The starting design is a nanobody that sits against a largely helical patch of an HNH domain-containing protein from Clostridia.

Target: MKQRDKERYRIYDQNARDQKSKTFYDSREWQLTRSDILSVCGIDVYVYMTEGVILAADTVHHIIPLKEAWDKRCDKQNLMPLHHDTHSKIEQMYKKERPVMEKKLAKMLVDFYTQTGGAV

Starting nanobody: EVQLLESGGGEVQPGGSLRLSCAASGFTFSRSFMHWYRQAPGKQREWVSTIDPSGDTYYAESVKGRFTISRDNAKNTLYLQMSSLRAEDTAVYYCARLDVSEGPRLVWGQGTLVTVKP

Computed backbone of the complex, before any changes:
Amino acid sequence: MKQRDKERYRIYDQNARDQKSKTFYDSREWQLTRSDILSVCGIDVYVYMTEGVILAADTVHHIIPLKEAWDKRCDKQNLMPLHHDTHSKIEQMYKKERPVMEKKLAKMLVDFYTQTGGAV
Amino acid sequence: EVQLLESGGGEVQPGGSLRLSCAASGFTFSRSFMHWYRQAPGKQREWVSTIDPSGDTYYAESVKGRFTISRDNAKNTLYLQMSSLRAEDTAVYYCARLDVSEGPRLVWGQGTLVTVKP
Repeated sequence: MKQRDKERYRIYDQNARDQKSKTFYDSREWQLTRSDILSVCGIDVYVYMTEGVILAADTVHHIIPLKEAWDKRCDKQNLMPLHHDTHSKIEQMYKKERPVMEKKLAKMLVDFYTQTGGAV
Repeated sequence: EVQLLESGGGEVQPGGSLRLSCAASGFTFSRSFMHWYRQAPGKQREWVSTIDPSGDTYYAESVKGRFTISRDNAKNTLYLQMSSLRAEDTAVYYCARLDVSEGPRLVWGQGTLVTVKP
């Protein structure tokens, strides 16, 4: 395969994955899942588990990103409710130590539901 | 069913000390974050302190250095040691647990009154 063809294929493959993510976030499947998560637990889990503060959530964070684990896109154990400021802070932490943060947040979410009576 | 019962309130002079207790039942106390809140006359309830299952503690700025939250998991009891009390600490004090089984809500006890008098 010529170098130009490999570069062109890589660009097409990246664009296809980006479009898949955009389509999912616009989907009815996601909107229903997001609404369910926020109606069951409408608070920022990270702030509660690190500071004990009850802060309203307005976004749902994928602990393992869509591009890394498509099969977990609607898995409640992969979906953490957050306030948007917290979400931005966590995205910055992901840039530095993503595998550590993914493991930490996954455990934190399970611990949160266990102690507060939420379904896992 | 979850039950929380606060006790230990009373009248105290400024600069005095008081220890509040909260007896808990109906949930796994040792695995839960536990909170103290207070409500002064004519005001909304405000967060005072939190202790997590590992024993890490958190405090509102207004009580930092004067109040100490603690827990005794063997007795299912939460404590708040208050010292250097001020008139503005006068309030009904509540222990609380977050429950999300039917949407997020704090489950409270009946409260115990603390009055700091000149």

Numbering is sequential along each chain, not by an antibody scheme. In CDR1, Arg31 touches target Thr114, Phe33 lies against target Tyr48, Met49 and Gln115, and His35 hydrogen-bonds to that same Tyr48. Tyr58 of CDR2 meets target Thr50, while Leu98, Pro104 and Leu106 of CDR3 rest on target Tyr48, Ile43 and Ile54, respectively. Every structure and binding outcome here is a computational prediction, not a measurement.

## Trial 1: Position 33

Phe33→Thr greatly increases predicted affinity and becomes the running best. Threonine keeps the contact with target Met49 and the backbone hydrogen bond to Gln115, giving up the ring's packing against Tyr48 and Gln115. The ring may have been too bulky here.

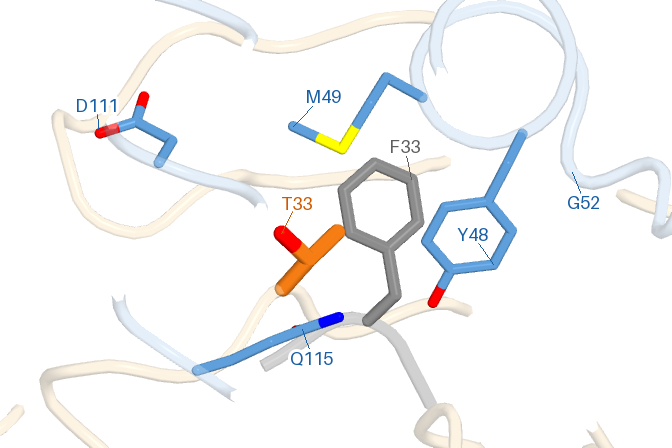
Phe33→Thr, with the old side chain gray, the new one orange, and target residues including Tyr48, Met49 and Gln115 blue. Throughout, dashed lines are the polar contacts of just the one model drawn; the text counts only contacts that most of the models share.

## Trial 2: Position 98

Leu98→Asn is predicted to be very damaging. Leucine sits among target Ile43, Tyr48 and Phe112, and the variant cannot be placed reliably. A polar amide probably suits this hydrophobic cluster poorly.

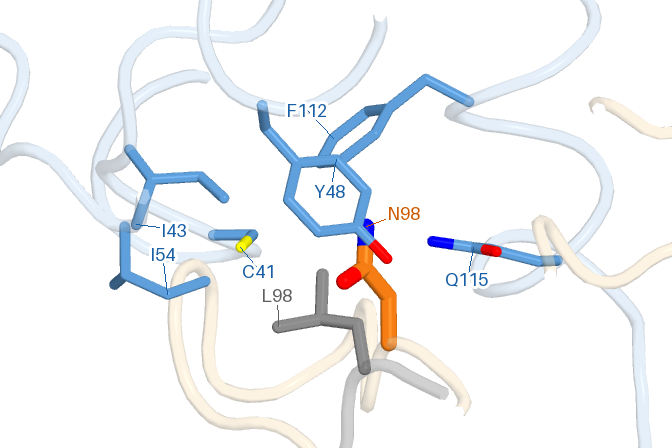
Leu98→Asn overlaid on the earlier pose, near target Ile43, Tyr48 and Phe112.

## Trial 3: Position 54

With Ser54→Tyr, the nanobody is predicted to bind much more weakly. A hydrogen bond to target Asp111 gives way to packing against Lys107 and Asp111, and binder Tyr58 leaves target Met49. The ring seems a poor substitute for a compact hydrogen-bond donor.

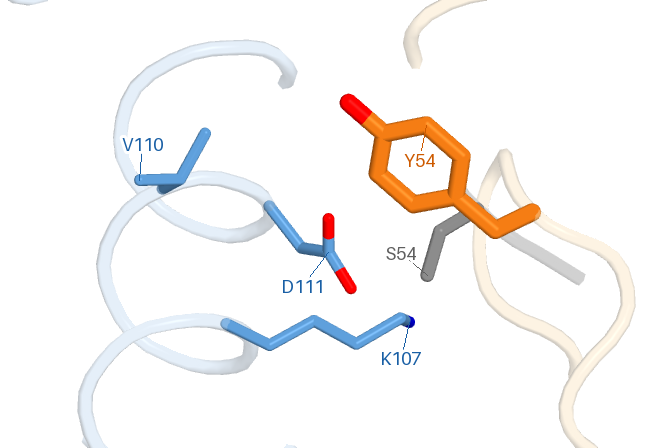
Ser54→Tyr beside target Lys107 and Asp111.

## Trial 4: Positions 31 and 98

Arg31→Thr + Leu98→Ile is predicted to be advantageous, and both swaps carry forward. Residue 31 stays on target Thr114 but loses a backbone hydrogen bond with Gln115. Residue 98 trades target Ile43 and Phe112 for Ile54, keeping Tyr48 and adding a backbone hydrogen bond to it. Elsewhere, binder Trp47 gains a hydrogen bond to the target Glu51 backbone, while binder Asp56 loses its salt bridge to target Lys107. Neither swap can be credited alone.

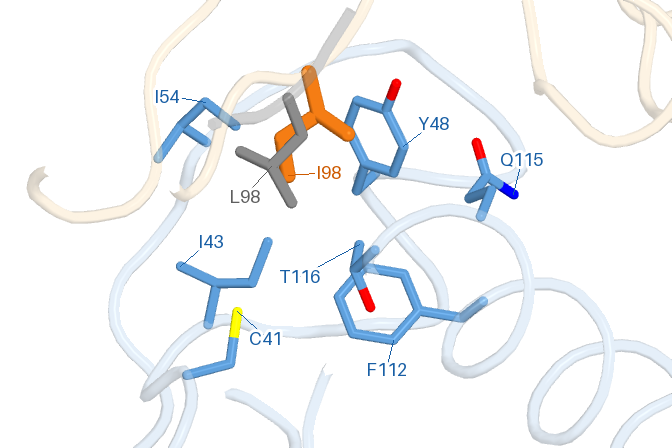
Leu98→Ile among target Ile43, Tyr48, Ile54 and Phe112.

## Trial 5: Position 58

Tyr58→Trp leaves predicted affinity about the same and is not kept. Either ring lies against target Thr50, and a new salt bridge between binder Asp52 and target Lys107 brings no evident benefit.

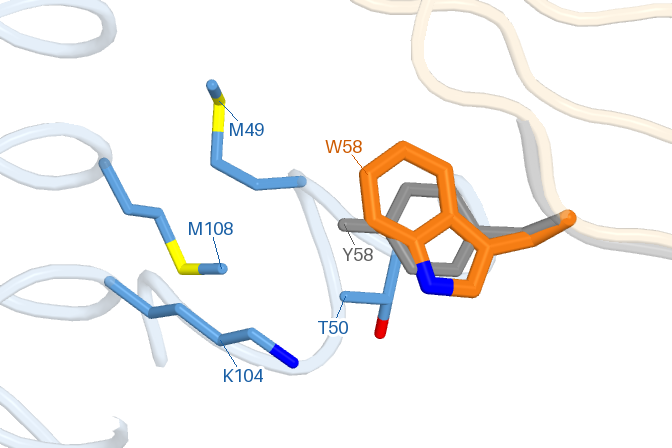
Tyr58→Trp near target Met49 and Thr50.

## Trial 6: Positions 33 and 106

Thr33→Ile + Leu106→Asn sharply decreases predicted affinity. In the running best, Thr33 touches target Met49 and hydrogen-bonds to Gln115, while Leu106 covers target Ile54. The variant has no dependable pose, which could reflect crowding at 33, lost hydrophobic contact at 106, or both.

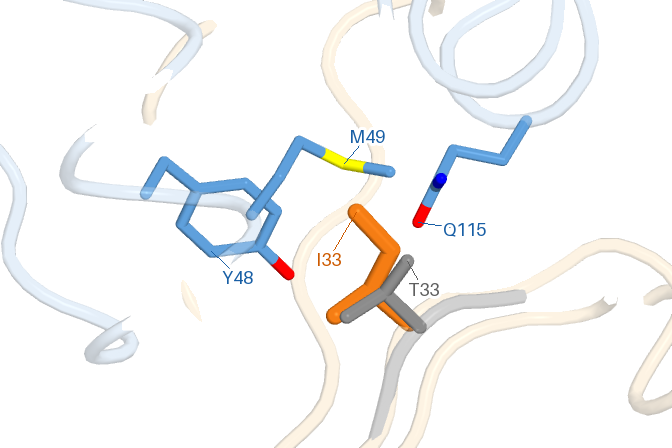
Thr33→Ile overlaid on the earlier pose, with target Tyr48, Met49 and Gln115.

## Trial 7: Position 98

The Ile98→Val variant is predicted to bind far more weakly. Isoleucine spans target Tyr48 and Ile54, and with valine the binding mode becomes uncertain. Both are hydrophobic, so reach probably matters too.

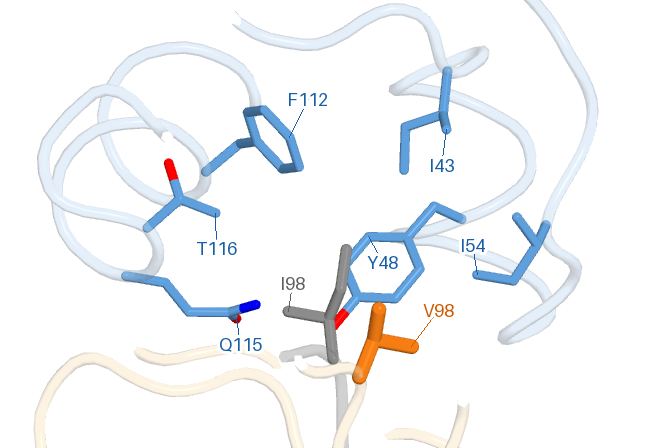
Ile98→Val near target Tyr48 and Ile54.

## Trial 8: Position 105

Arg105→Trp is predicted to be severely damaging. Arginine only grazes target Ile54, yet the variant finds no convincing placement. The contacts do not explain this loss.

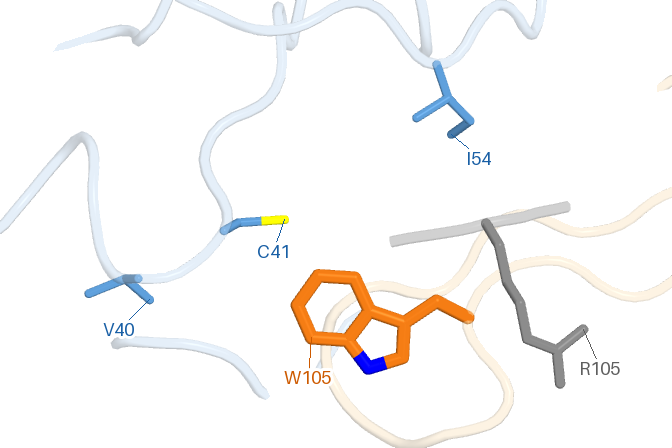
Arg105→Trp overlaid on the earlier pose, near target Val40, Cys41 and Ile54.

## Trial 9: Positions 50 and 105

With Thr50→Tyr + Arg105→Ile, predicted affinity decreases steeply. Binder Thr50 meets the target's own Thr50 in the running best, and Arg105 brushes target Ile54; the variant's pose is unresolved. Tyrosine may crowd the interface, but losing the arginine could also be responsible.

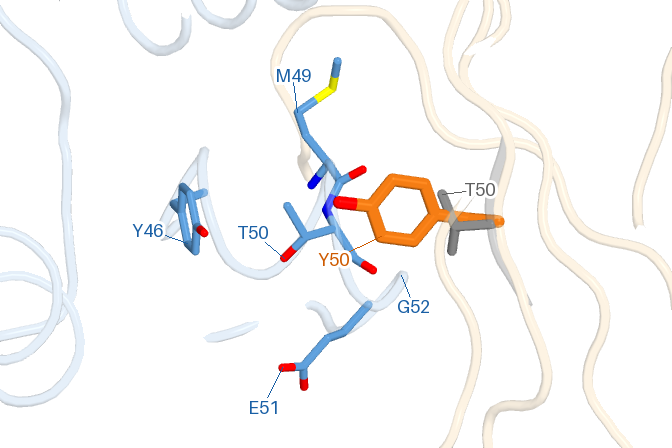
Binder Thr50→Tyr overlaid on the earlier pose, facing target Met49, Thr50 and Glu51.

## Trial 10: Position 58

Tyr58→Ile is predicted to be highly damaging. The nanobody shifts, taking residue 58 from target Thr50 to Ile54 and Ala56, and hydrogen bonds to target Gln115 and Glu51 are lost. A flat ring may be needed to seat this edge.

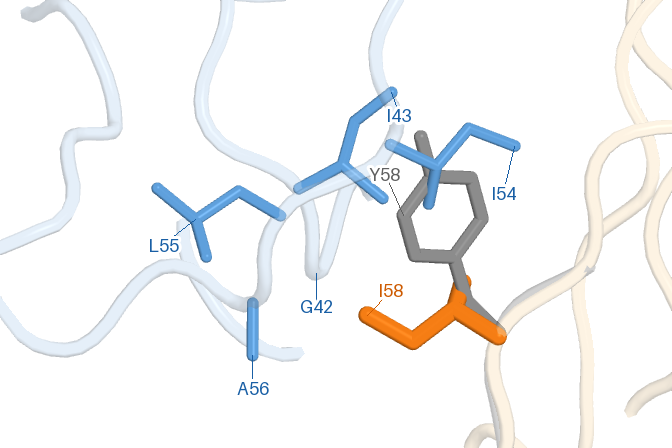
Tyr58→Ile, with the old binder overlaid on the new pose, near target Ile54 and Ala56.

## Trial 11: Position 33

Thr33→Val is predicted to be tolerated, with no real gain, so threonine stays. Valine loses the side-chain hydrogen bond to target Gln115 but keeps the backbone one and nestles against Tyr48, Met49 and Gln115. Compact size seems to matter more than the hydroxyl.

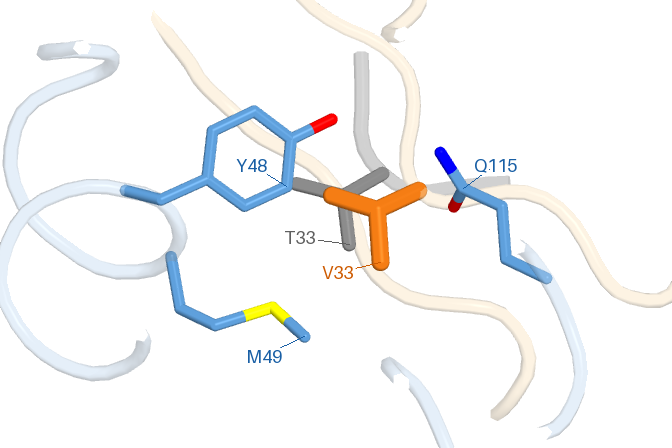
Thr33→Val beside target Tyr48, Met49 and Gln115.

## Trial 12: Position 106

Leu106→Ser greatly decreases predicted affinity. Leucine covers target Ile54, and with serine no trustworthy pose emerges. A small polar residue presumably cannot replace that hydrophobic contact.

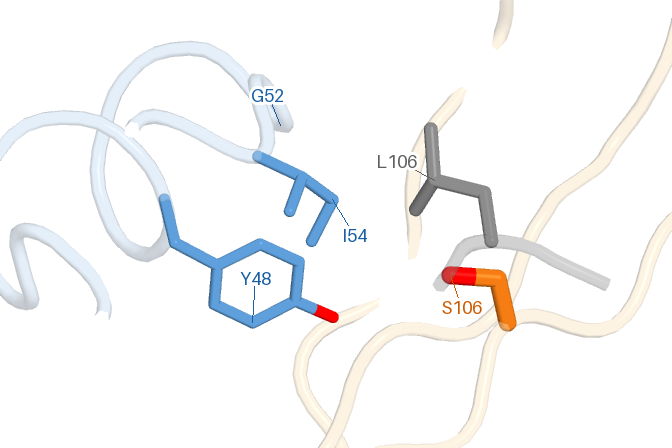
Leu106→Ser overlaid on the earlier pose, near target Tyr48, Gly52 and Ile54.

## Trial 13: Positions 31 and 100

Carrying Thr31→Arg + Val100→Thr, the nanobody is predicted to bind more weakly. The two positions keep their respective target partners, Thr114 and Thr116, but binder Trp47 and Arg97 lose hydrogen bonds to the target backbone. Those losses may contribute, though the swaps' effects cannot be separated.

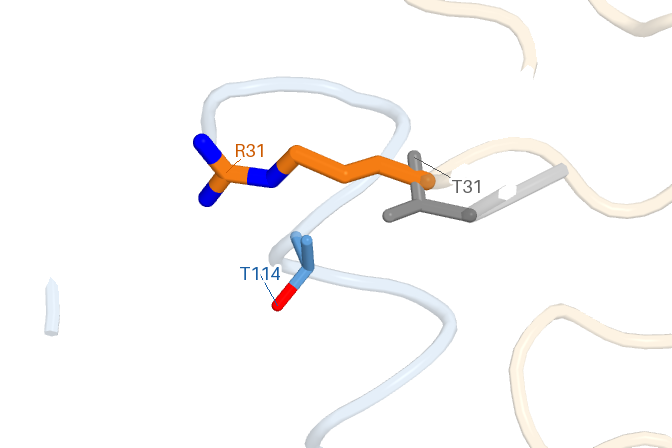
Thr31→Arg beside target Thr114.

## Trial 14: Position 58

Tyr58→Phe makes little difference to predicted affinity, and tyrosine stays. Phenylalanine still rests on target Thr50, suggesting that the ring matters and the hydroxyl is dispensable.

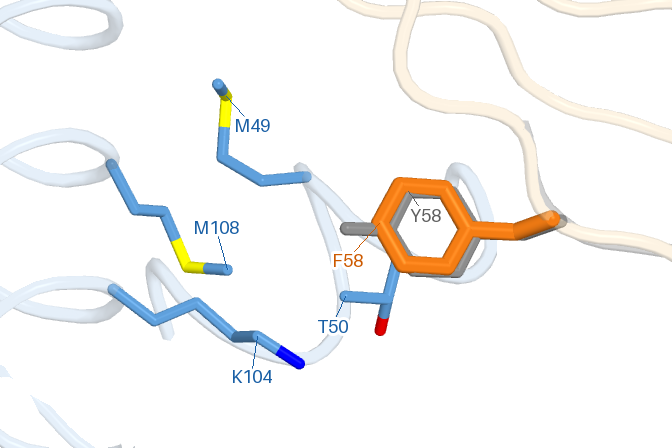
Tyr58→Phe near target Met49 and Thr50.

## Trial 15: Position 52

The Asp52→Ser variant is predicted to bind more tightly and becomes the running best. Aspartate puts a negative charge close to target Asp111, whereas serine touches that carboxylate and hydrogen-bonds to it. Replacing repulsion with a hydrogen bond is the likely benefit, although neighboring contacts also rearrange.

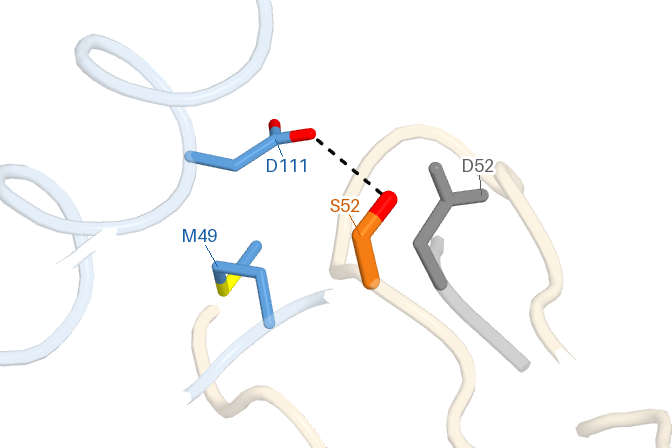
Asp52→Ser beside target Met49 and Asp111.

## Trial 16: Position 100

Val100→Phe is predicted to be tolerated but no better, and is not kept. The ring retains valine's contact with target Cys41 and also reaches Phe112 and Thr116, so extra contact need not mean improvement.

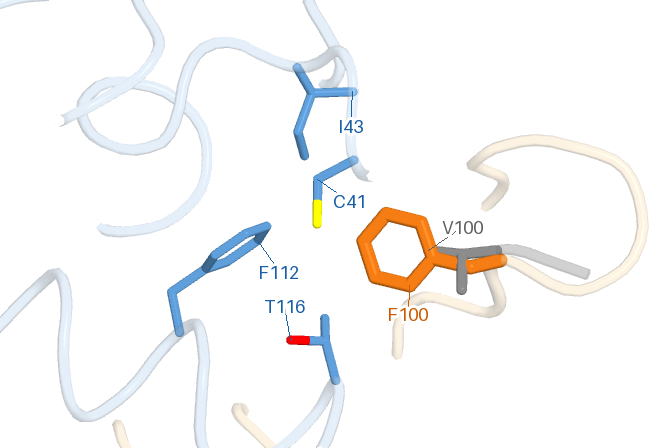
Val100→Phe among target Cys41, Phe112 and Thr116.

## Trial 17: Position 101

After Ser101→Gly, predicted affinity is essentially unchanged, and serine stays. Neither residue makes lasting contact with the target, which fits that indifference.

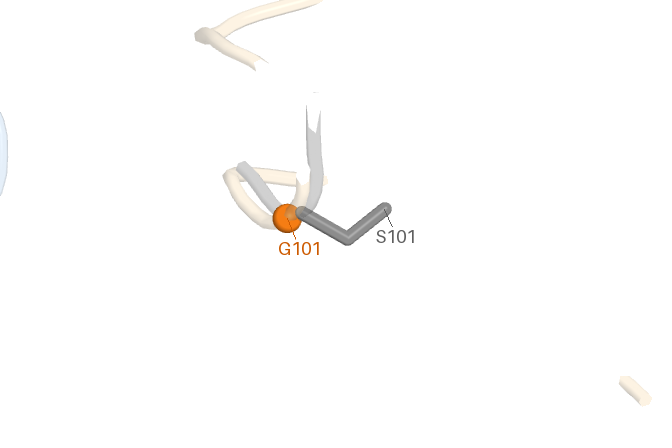
Ser101→Gly, with no target residue close enough to draw.

## Trial 18: Positions 31 and 32

Thr31→Arg + Ser32→Tyr is predicted to bind about as tightly as the running best and is not adopted. Arginine keeps the contact with target Thr114 and adds hydrogen bonds to the backbones of Thr114 and Gln115, the latter through its own backbone. Tyrosine, like serine, lies against target Gln115. The swaps may each be neutral or may offset one another.

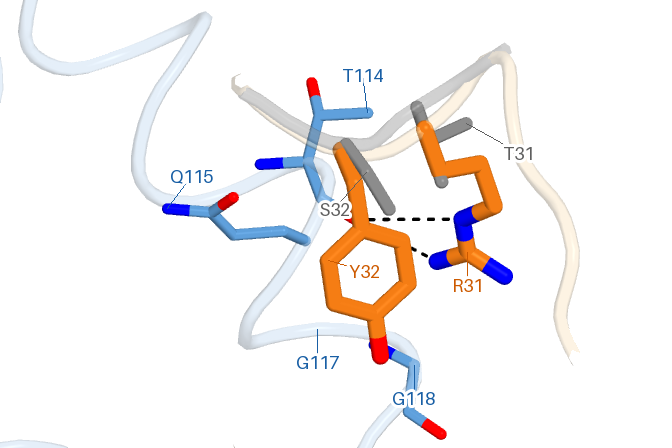
Thr31→Arg + Ser32→Tyr near target Thr114 and Gln115.

## The best design and what the target favors

The best design of the series carries Arg31→Thr + Phe33→Thr + Asp52→Ser + Leu98→Ile. It has a confidently modelled interface and is predicted to bind far more tightly than the start.

Final nanobody: EVQLLESGGGEVQPGGSLRLSCAASGFTFSTSTMHWYRQAPGKQREWVSTISPSGDTYYAESVKGRFTISRDNAKNTLYLQMSSLRAEDTAVYYCARIDVSEGPRLVWGQGTLVTVKP

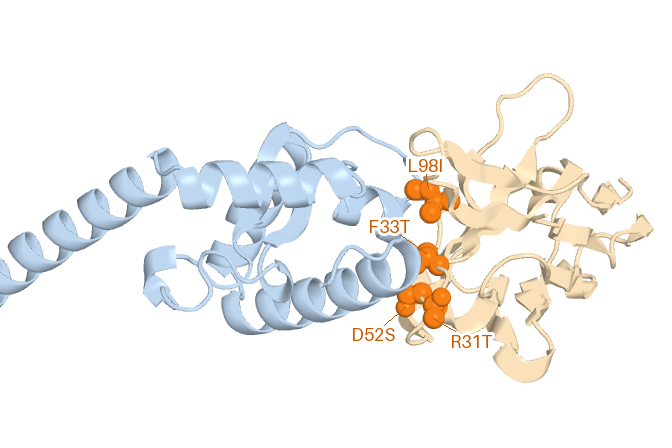
The final complex, with the target pale blue, the binder pale orange, and side chains that differ from the start as orange spheres.

The predictions favor hydrophobic cover over target Tyr48 and Ile54, supplied by binder Ile98 and Leu106, with His35 hydrogen-bonding to the tyrosine. Beside target Met49 and Gln115, they favor a compact threonine or valine at binder position 33. Target Thr50 is best met by an aromatic ring at binder position 58, and target Asp111 by small, neutral hydrogen-bond donors, the serines at binder positions 52 and 54.

On the binder, the predictions argue against a polar or shorter side chain at 98, a small polar one at 106, a bulky ring at 33 or 54, isoleucine at 58, and a negative charge at 52. They also favor keeping Arg105, for unclear reasons, while positions 100 and 101 appear to allow more latitude.